Engineer: This site on a bacterial DUF1993 domain-containing protein mixes aromatic and aliphatic side chains with charged loops. How can an 82-residue minibinder cover the greasy parts while satisfying the charges?

Target: MSLSLYEIAVPNYLQTLTAVSGFLKKGAAFCEEQGTNPNDIVAARVIDDMLPFSFQIASIAHHSFGAVEGVQSGTFSPPKDPGTHDYASLQKLVDDAKAGLEKVTPDALDAFQGKDVIFHLGKHQLPFTAENFLLSFSFPNFYFHASTAYDILRARGVKIGKADFIGPLRMKM

Starting binder: GLSPEGRALRALAAALAADVGDKDYDPDKDLDEEELEDEFDDLLKDAVFQGLNTEEARRAVQRFIDDFPDSEKGIALAFVLQ

Modelled complex:
């Protein structure tokens, strides 16, 4: 049995994006309950030499829908514009990434099985197969940033646990 | 001369070279901005594969990102090392 490129990527990204969207809502609800401004979370960091929550969330979007767009175009780069965000616009980034992935069809993505994706890093052009770009590069980054975002919220007192991160399991029916 | 970003990039390049133990790196080379950016791209790629081994290198990266968050090199550093 082999998984198609679509089956490797889109359901996995959507499961975790759904989870992130959910715990972002819990973060906002927690701030409302506490009488605090959710925009205080936007700049929060795990430690001084890690980047803030806003960067973590933007990276989740870039490494999910952005990565699928990269497969379809054959190229991937660091984001051109990091943007300025408040909490609501970070929620929108996640929801827009979900919506973008929901429009991707198996036929549209599977056409790129075995094709190249070139990651542009300064003068360097780092070649991947589409499969390895997703599995070796994009997914590790995606889960790293999703976990970091989860941990920032958890450390600030938001009532979330492992199930809020794992999201809806796709069990054999 | 180098721009303020170029001078900061030169300092960061020296820190990255030291961090990976590149004994052939000459921090005193008289490079223009394009030459420096080209050489920096090699050091950045090395850091991606090897990681940052010292607190000095980690602080140098973070300082550059904080000082030049909208620059091409600042964005690349943040994206691949943070």
């Amino acid at each position: 049995m082999s998984l198609s490129l679509y089956e490797i990527a889109v359901p996995n990204y959507l499961q975790t994006l759904t989870a992130v969207s959910g715990f972002l809502k819990k973060g906002a609800a927690f701030c409302e309950e506490q009488g605090t401004n959710p925009n205080d979370i936007v700049a929060a960091r795990v430690i001084d030499d890690m980047l803030p929550f806003s960067f973590q969330i933007a990276s989740i979007a870039h490494h999910s829908f952005g990565a699928v767009e990269g497969v379809q175009s054959g190229t991937f780069s660091p984001p051109k514009d990091p943007g300025t965000h408040d909490y609501a616009s970070l929620q929108k980034l996640v929801d827009d990434a979900k919506a973008g992935l929901e429009k991707v069809t198996p036929d549209a993505l599977d056409a790129f099985q075995g094709k190249d994706v070139i990651f542009h890093l300064g003068k360097h052009q780092l070649p991947f197969t589409a499969e390895n770009f997703l599995l070796s590069f994009s997914f590790p980054n995606f889960y790293f940033h999703a976990s970091t975002a989860y941990d920032i919220l958890r450390a600030r007192g938001v009532k979330i646990g492992k199930a809020d991160f794992i999201g809806p399991l796709r069990m054999k029916m | 001369g180098l721009s303020p970003e170029g001078r900061a990039l030169r300092a960061l390049a020296a820190a990255l070279a030291a961090d990976v133990g590149d004994k052939d790196y000459d921090p005193d080379k008289d490079l223009d901005e394009e030459e420096l950016e080209d050489e920096f791209d090699d050091l950045l790629k090395d850091a991606v594969f090897q990681g940052l081994n010292t607190e000095e290198a980690r602080r140098a990266v973070q300082r550059f990102i904080d000082d030049f968050p909208d620059s091409e090199k600042g964005i690349a550093l943040a994206f691949v090392l943070q």

Analyst: Every structure and binding outcome here is a computed prediction, and none is measured.

Engineer: Binder Val80 touches target Phe119 and Leu121. How would p.Val80Leu fare against the start?

Analyst: Predicted binding is worse. Leucine adds target Pro78, but binder Phe79 loses target Phe119, so the extra bulk may displace its neighbour.

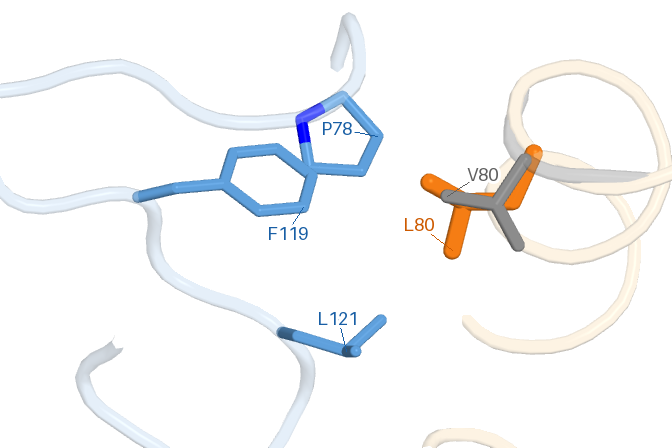
Change p.Val80Leu beside target Pro78, Phe119 and Leu121, with the old side chain gray, the new orange and target residues blue. Only one of the repeated predictions is pictured each time, with dashes for its possible hydrogen bonds; some don't hold up in repeat predictions, and the text doesn't count them.

Engineer: Binder Leu44 rests against target Leu121. Does p.Leu44Phe make a better or worse binder?

Analyst: A far worse one, as modelled. No reliable bound arrangement emerges; the ring may be too large here.

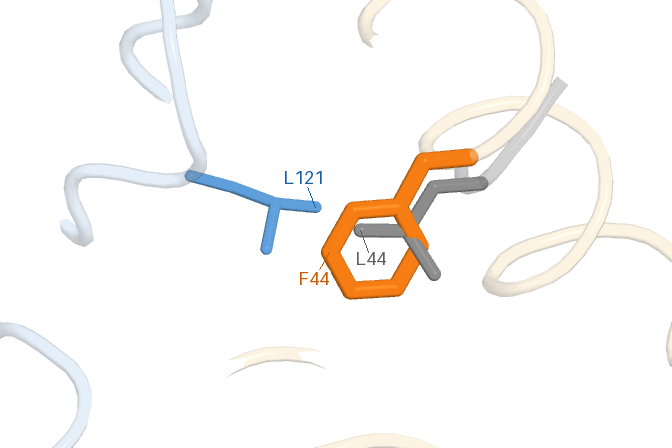
Change p.Leu44Phe beside target Leu121.

Engineer: Binder Ile75 meets target Pro79 and Pro82, and binder Ala78 meets target Phe55. Which way does binding move with p.Ile75Tyr and p.Ala78Glu?

Analyst: Sharply downward in the prediction, with no dependable placement. Crowding the prolines or putting charge against phenylalanine could each be responsible.

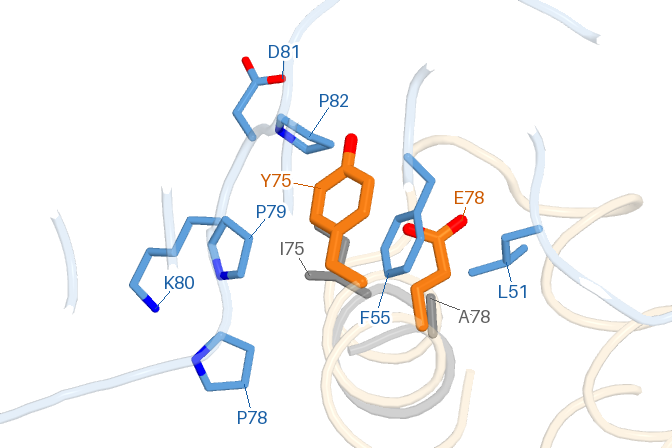
Changes p.Ile75Tyr and p.Ala78Glu near target Phe55, Pro79 and Pro82.

Engineer: Binder Gln62 touches target Asp49. Does p.Gln62Ile help, hurt or do neither?

Analyst: It is predicted to help, and becomes the current lead. Isoleucine reaches target Asp49, Met50 and Leu51, while binder Arg58 gains a salt bridge to that aspartate. Removing a polar amide beside nonpolar residues may be the benefit.

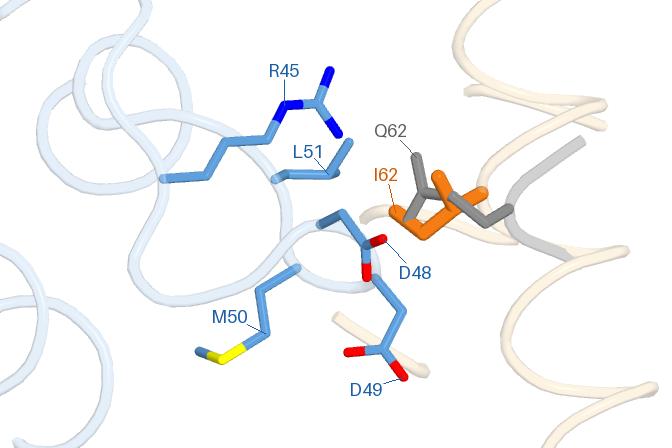
Change p.Gln62Ile beside target Asp49, Met50 and Leu51.

Engineer: Back at binder Leu44, on target Leu121, how would p.Leu44Trp compare with the current lead?

Analyst: Far worse, by prediction. Tryptophan keeps that contact, but binder Phe79 loses target Phe137, suggesting that a large ring disturbs the wider fit.

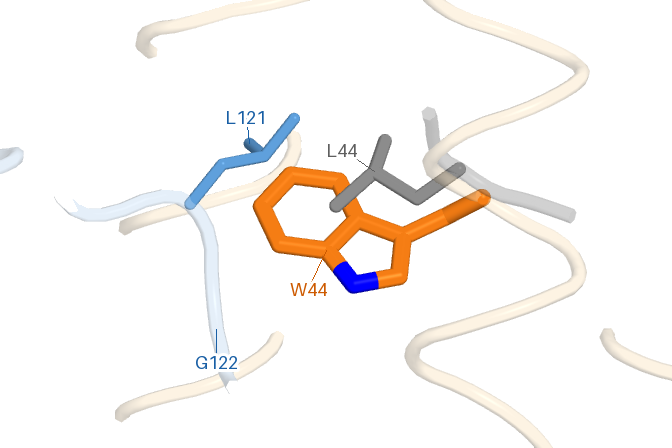
Change p.Leu44Trp beside target Leu121 and Gly122.

Engineer: Binder Ile62 spans target Asp49 to Leu51, and binder Gln82 touches target Leu51 and Phe55. Is p.Ile62Gln with p.Gln82Arg better or worse?

Analyst: Much worse, as computed. Gln62 keeps only target Asp49; Arg82 hydrogen-bonds to that residue's backbone but leaves Phe55. Reduced nonpolar coverage may outweigh the new bond.

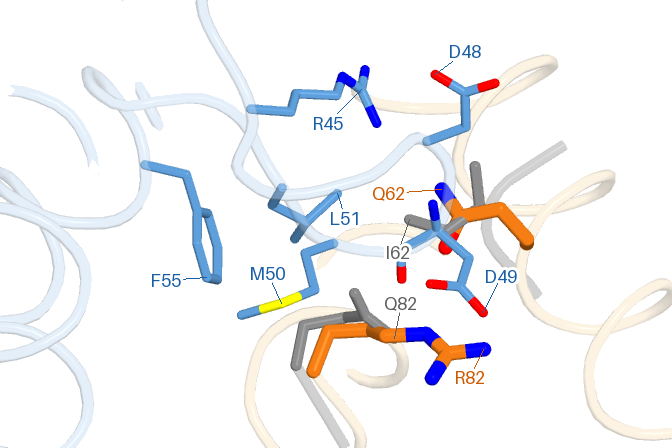
Changes p.Ile62Gln and p.Gln82Arg near target Asp49, Leu51 and Phe55.

Engineer: Binder Asp38 pairs with target Lys123, and binder Phe79 nestles among target His62, His63, Phe76, Pro78, Pro79, Phe119 and Phe137. Where do p.Asp38Trp and p.Phe79Tyr take binding?

Analyst: Downward, in the model. Trp38 touches the lysine without a salt bridge, and Tyr79 shifts from those phenylalanines toward target Phe55 and Ser59. Either lost charge pairing or a poorly accommodated hydroxyl could explain it.

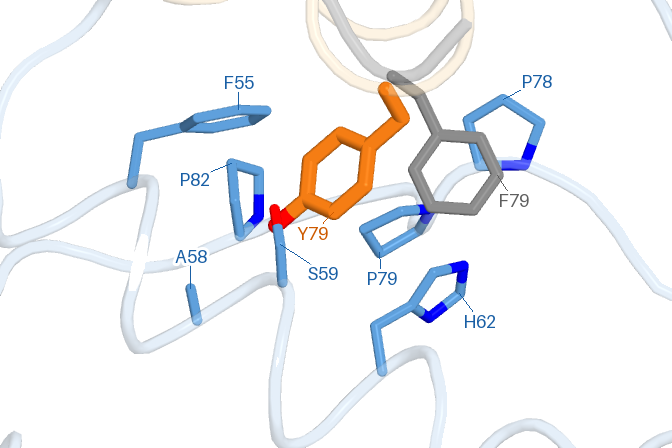
Change p.Phe79Tyr among target Phe55, Ser59, His62, Pro78 and Pro79.

Engineer: Binder Asp66 forms a salt bridge with target Arg45. How do you rate p.Asp66Tyr?

Analyst: It hurts predicted binding badly. The complex becomes uncertain, plausibly because tyrosine cannot supply the negative charge.

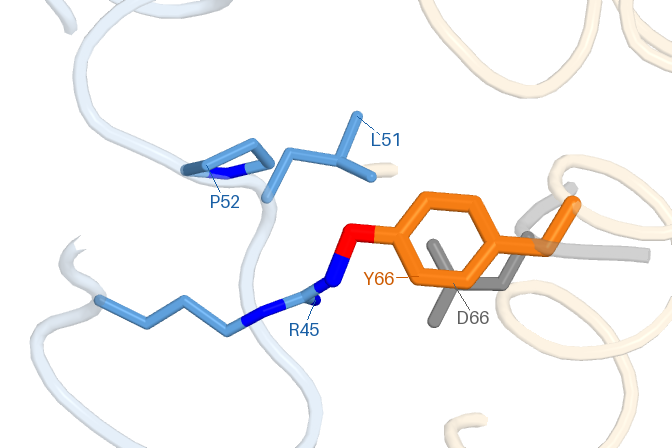
Change p.Asp66Tyr near target Arg45, Leu51 and Pro52.

Engineer: Binder Ala78 sits in a helix against target Phe55. How would p.Ala78Pro fare?

Analyst: The expected binding is far worse, with no convincing docking. Proline lacks the backbone hydrogen that helices use and may distort this one.

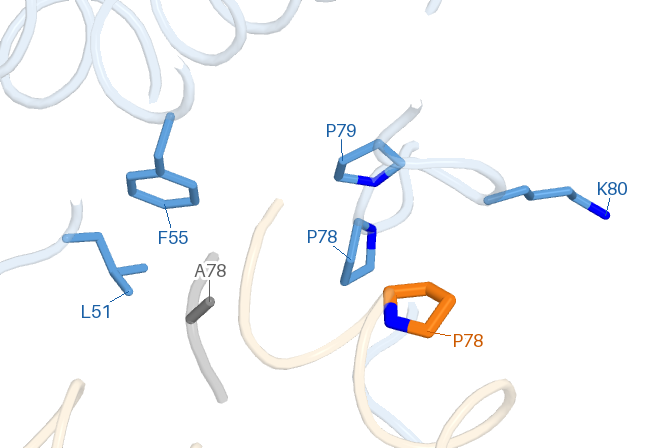
Change p.Ala78Pro overlaid on the earlier design's pose, near target Leu51 and Phe55.

Engineer: In the current lead, binder Ile65 touches target Leu51. Is p.Ile65Phe an improvement or a setback?

Analyst: A large predicted setback. The binder finds no clear seat, perhaps because the rigid ring needs too much room.

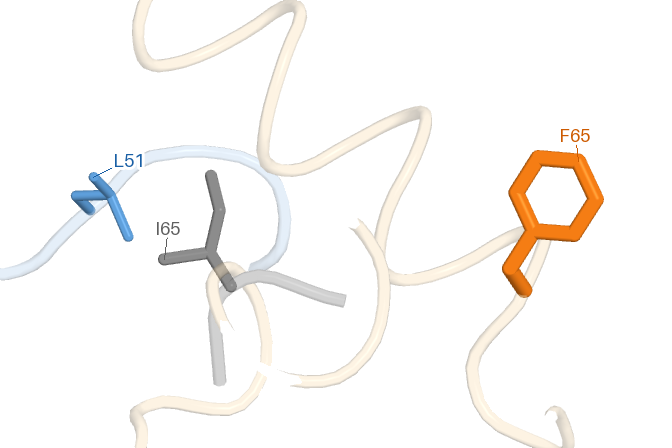
Change p.Ile65Phe overlaid on the earlier design's pose, beside target Leu51.

Engineer: Binder Ile62 and Gln82 together cover target Asp49 to Leu51 and Phe55. Which direction for p.Ile62Ala with p.Gln82Asn?

Analyst: Predicted binding falls. Ala62 touches only target Asp49, and binder Arg58 loses its salt bridge. Asn82 hydrogen-bonds to the target backbone at Asp49 and Leu51 but misses Phe55, so shorter reach may be costly.

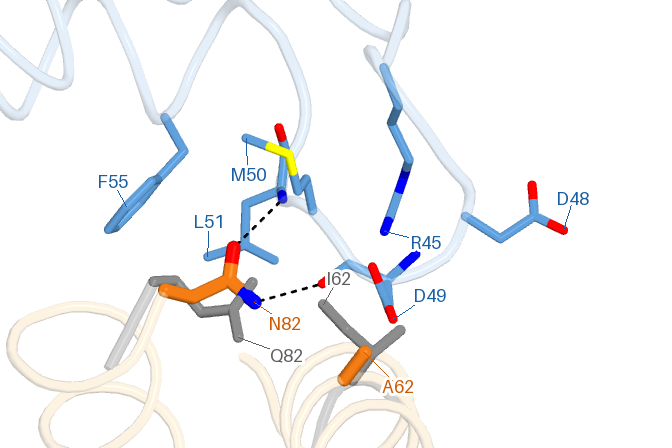
Changes p.Ile62Ala and p.Gln82Asn near target Asp49, Leu51 and Phe55.

Engineer: Binder Asp41 hydrogen-bonds with target Lys123 and His124, while binder Ile65 meets target Leu51. Do p.Asp41Leu and p.Ile65Leu help or hurt?

Analyst: Together they hurt greatly in the prediction, leaving no trustworthy pose. Leucine cannot replace aspartate's side-chain hydrogen bond, though the altered branching at binder position 65 could also matter.

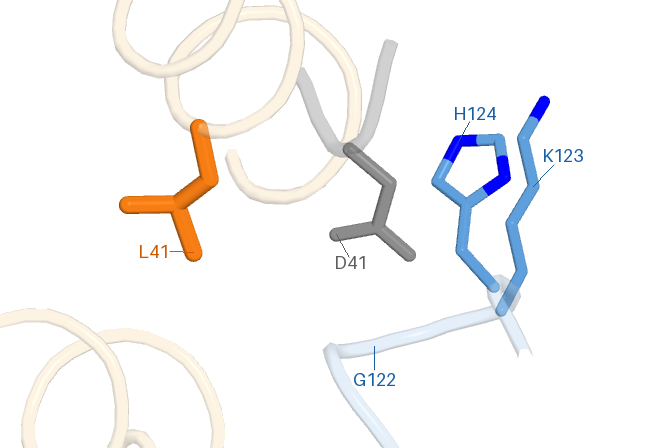
Change p.Asp41Leu overlaid on the earlier design's pose, beside target Gly122, Lys123 and His124.

Engineer: Binder Ile62 and Gln82 share target Leu51. How would p.Ile62Leu with p.Gln82Asn compare?

Analyst: Worse, as modelled. Leu62 reaches only target Asp49, and Asn82 again gains backbone bonds while giving up target Phe55. The recurring asparagine is a suspect.

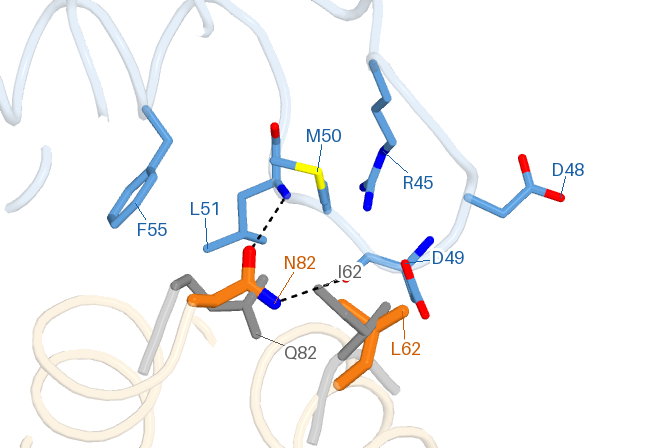
Changes p.Ile62Leu and p.Gln82Asn near target Asp49, Leu51 and Phe55.

Engineer: Binder loop residue Asp32 has no lasting target contact, while Ile62 covers target Asp49 to Leu51. Better or worse with p.Asp32Thr and p.Ile62Ala?

Analyst: Neither; predicted binding is comparable, and the current lead stays. Ala62 keeps only target Asp49, while binder Gln82 gains a hydrogen bond to target Leu51's backbone. Isoleucine's extra contacts seem dispensable, which points toward Asn82 in the earlier pairs.

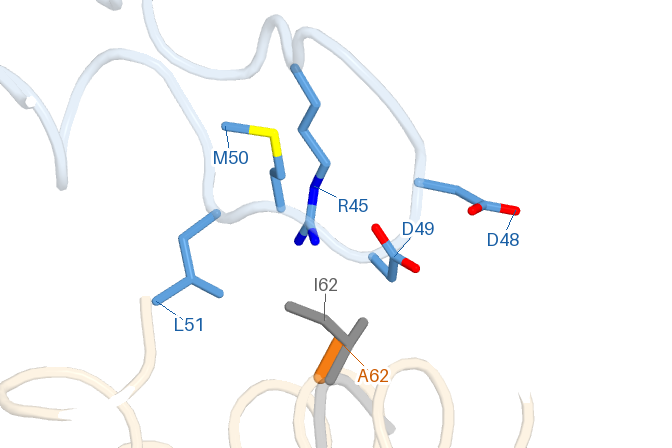
Change p.Ile62Ala beside target Asp49, Met50 and Leu51.

Engineer: Binder Leu44 contacts target Leu121, and binder Ala76 grazes target Pro78 and Leu121. Does binding shift with p.Leu44Ile and p.Ala76Gln?

Analyst: No real shift is predicted, so neither is kept. Both new residues touch target Leu121. Isoleucine probably fits where the rings fare poorly because it matches leucine's size.

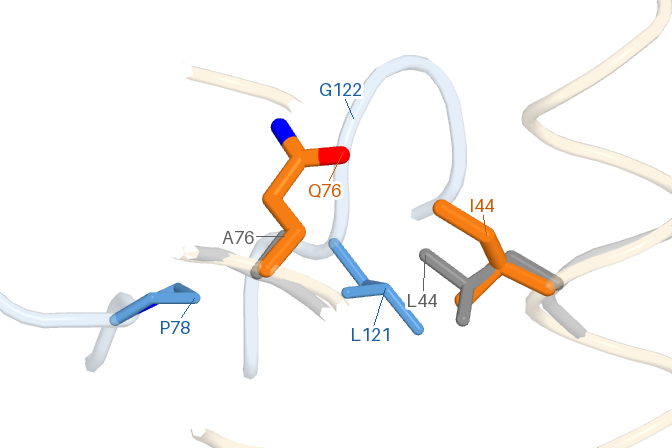
Changes p.Leu44Ile and p.Ala76Gln near target Pro78 and Leu121.

Engineer: Binder Lys45 lies against target His124, and binder Arg59 has no consistent target partner. What is your rating of p.Lys45Leu with p.Arg59Met?

Analyst: The pair helps predicted binding and joins the current lead. Leu45 covers target His124 and Leu126, and Met59 meets target Asp48 and Asp49. Leucine plausibly suits that strand better than a charged residue, though this variant cannot separate the changes.

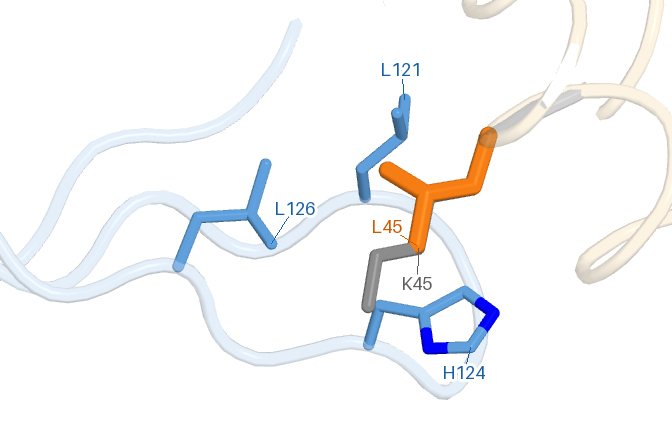
Change p.Lys45Leu beside target His124 and Leu126.

Engineer: Binder Phe49 lacks a stable target contact, and binder Met59 touches target Asp48 and Asp49. How would p.Phe49Gln with p.Met59Arg fare?

Analyst: On par, as computed, so the current lead stands. Neither new residue engages the target consistently. Methionine appears expendable, suggesting that binder Leu45 supplies most of the preceding gain.

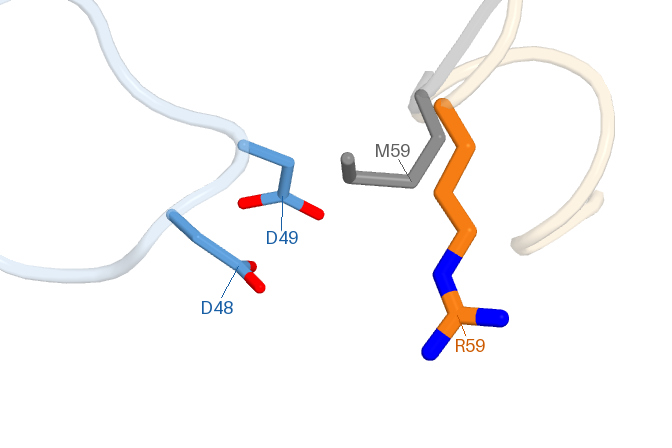
Change p.Met59Arg near target Asp48 and Asp49.

Engineer: Binder Leu45 covers target His124 and Leu126, and binder Asp66 pairs with target Arg45. Do p.Leu45Gln and p.Asp66Trp give a better or worse binder?

Analyst: A far worse one, by prediction. Gln45 loses target Leu126, Trp66 touches the arginine without pairing charges, and binder Asp38 loses its bridge to target Lys123. Either change may contribute.

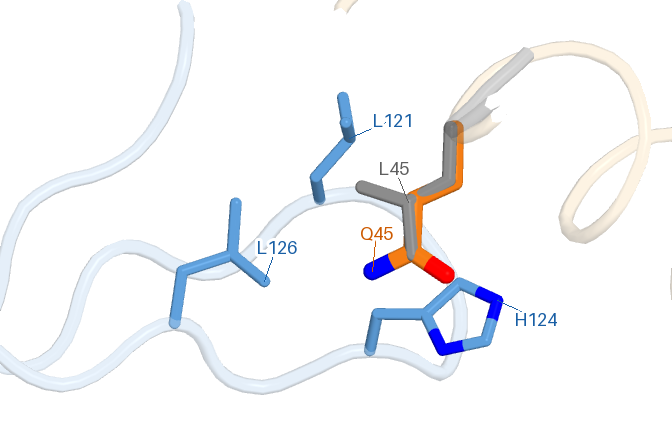
Change p.Leu45Gln beside target His124 and Leu126.

Engineer: Which design comes out best overall?

Analyst: The one carrying p.Lys45Leu, p.Arg59Met and p.Gln62Ile. It is predicted to bind far better than the start, with a confidently modelled interface.

Final binder: GLSPEGRALRALAAALAADVGDKDYDPDKDLDEEELEDEFDDLLLDAVFQGLNTEEARMAVIRFIDDFPDSEKGIALAFVLQ

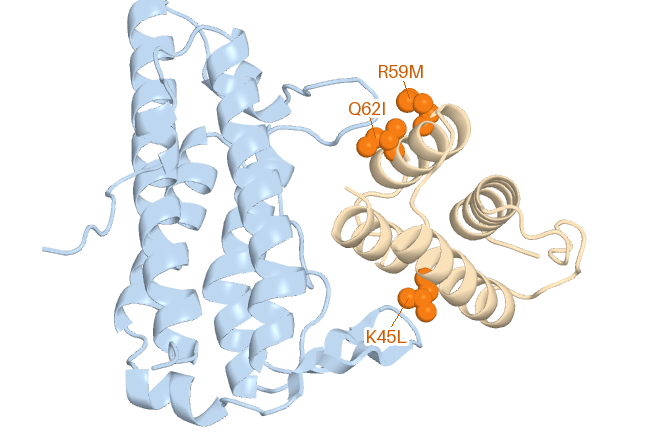
The final complex, with the target pale blue, the binder pale orange and side chains that differ from the start as orange spheres.

Engineer: What does this target want from a binder?

Analyst: The predictions favor closely fitted nonpolar contacts supported by acidic residues. Binder Phe79 occupies the aromatic pocket, with Ile75, Ala78 and Val80 nearby. Medium aliphatic side chains at binder positions 44 and 45 suit target Leu121 and Leu126. Around target Leu51, the favored binder residues are Ile65, isoleucine or alanine at 62, and Gln82, which also reaches target Phe55.

On the polar side, they favor keeping binder Asp38, Asp41 and Asp42 against target Lys123 and His124, and binder Asp66 against target Arg45. They disfavor aromatic rings at binder positions 44, 65 and 66, leucine at 80 and proline at 78. Replacing binder Asp38, Asp41, Ile75, Phe79 or Gln82 also looks risky, although that evidence comes only from paired changes.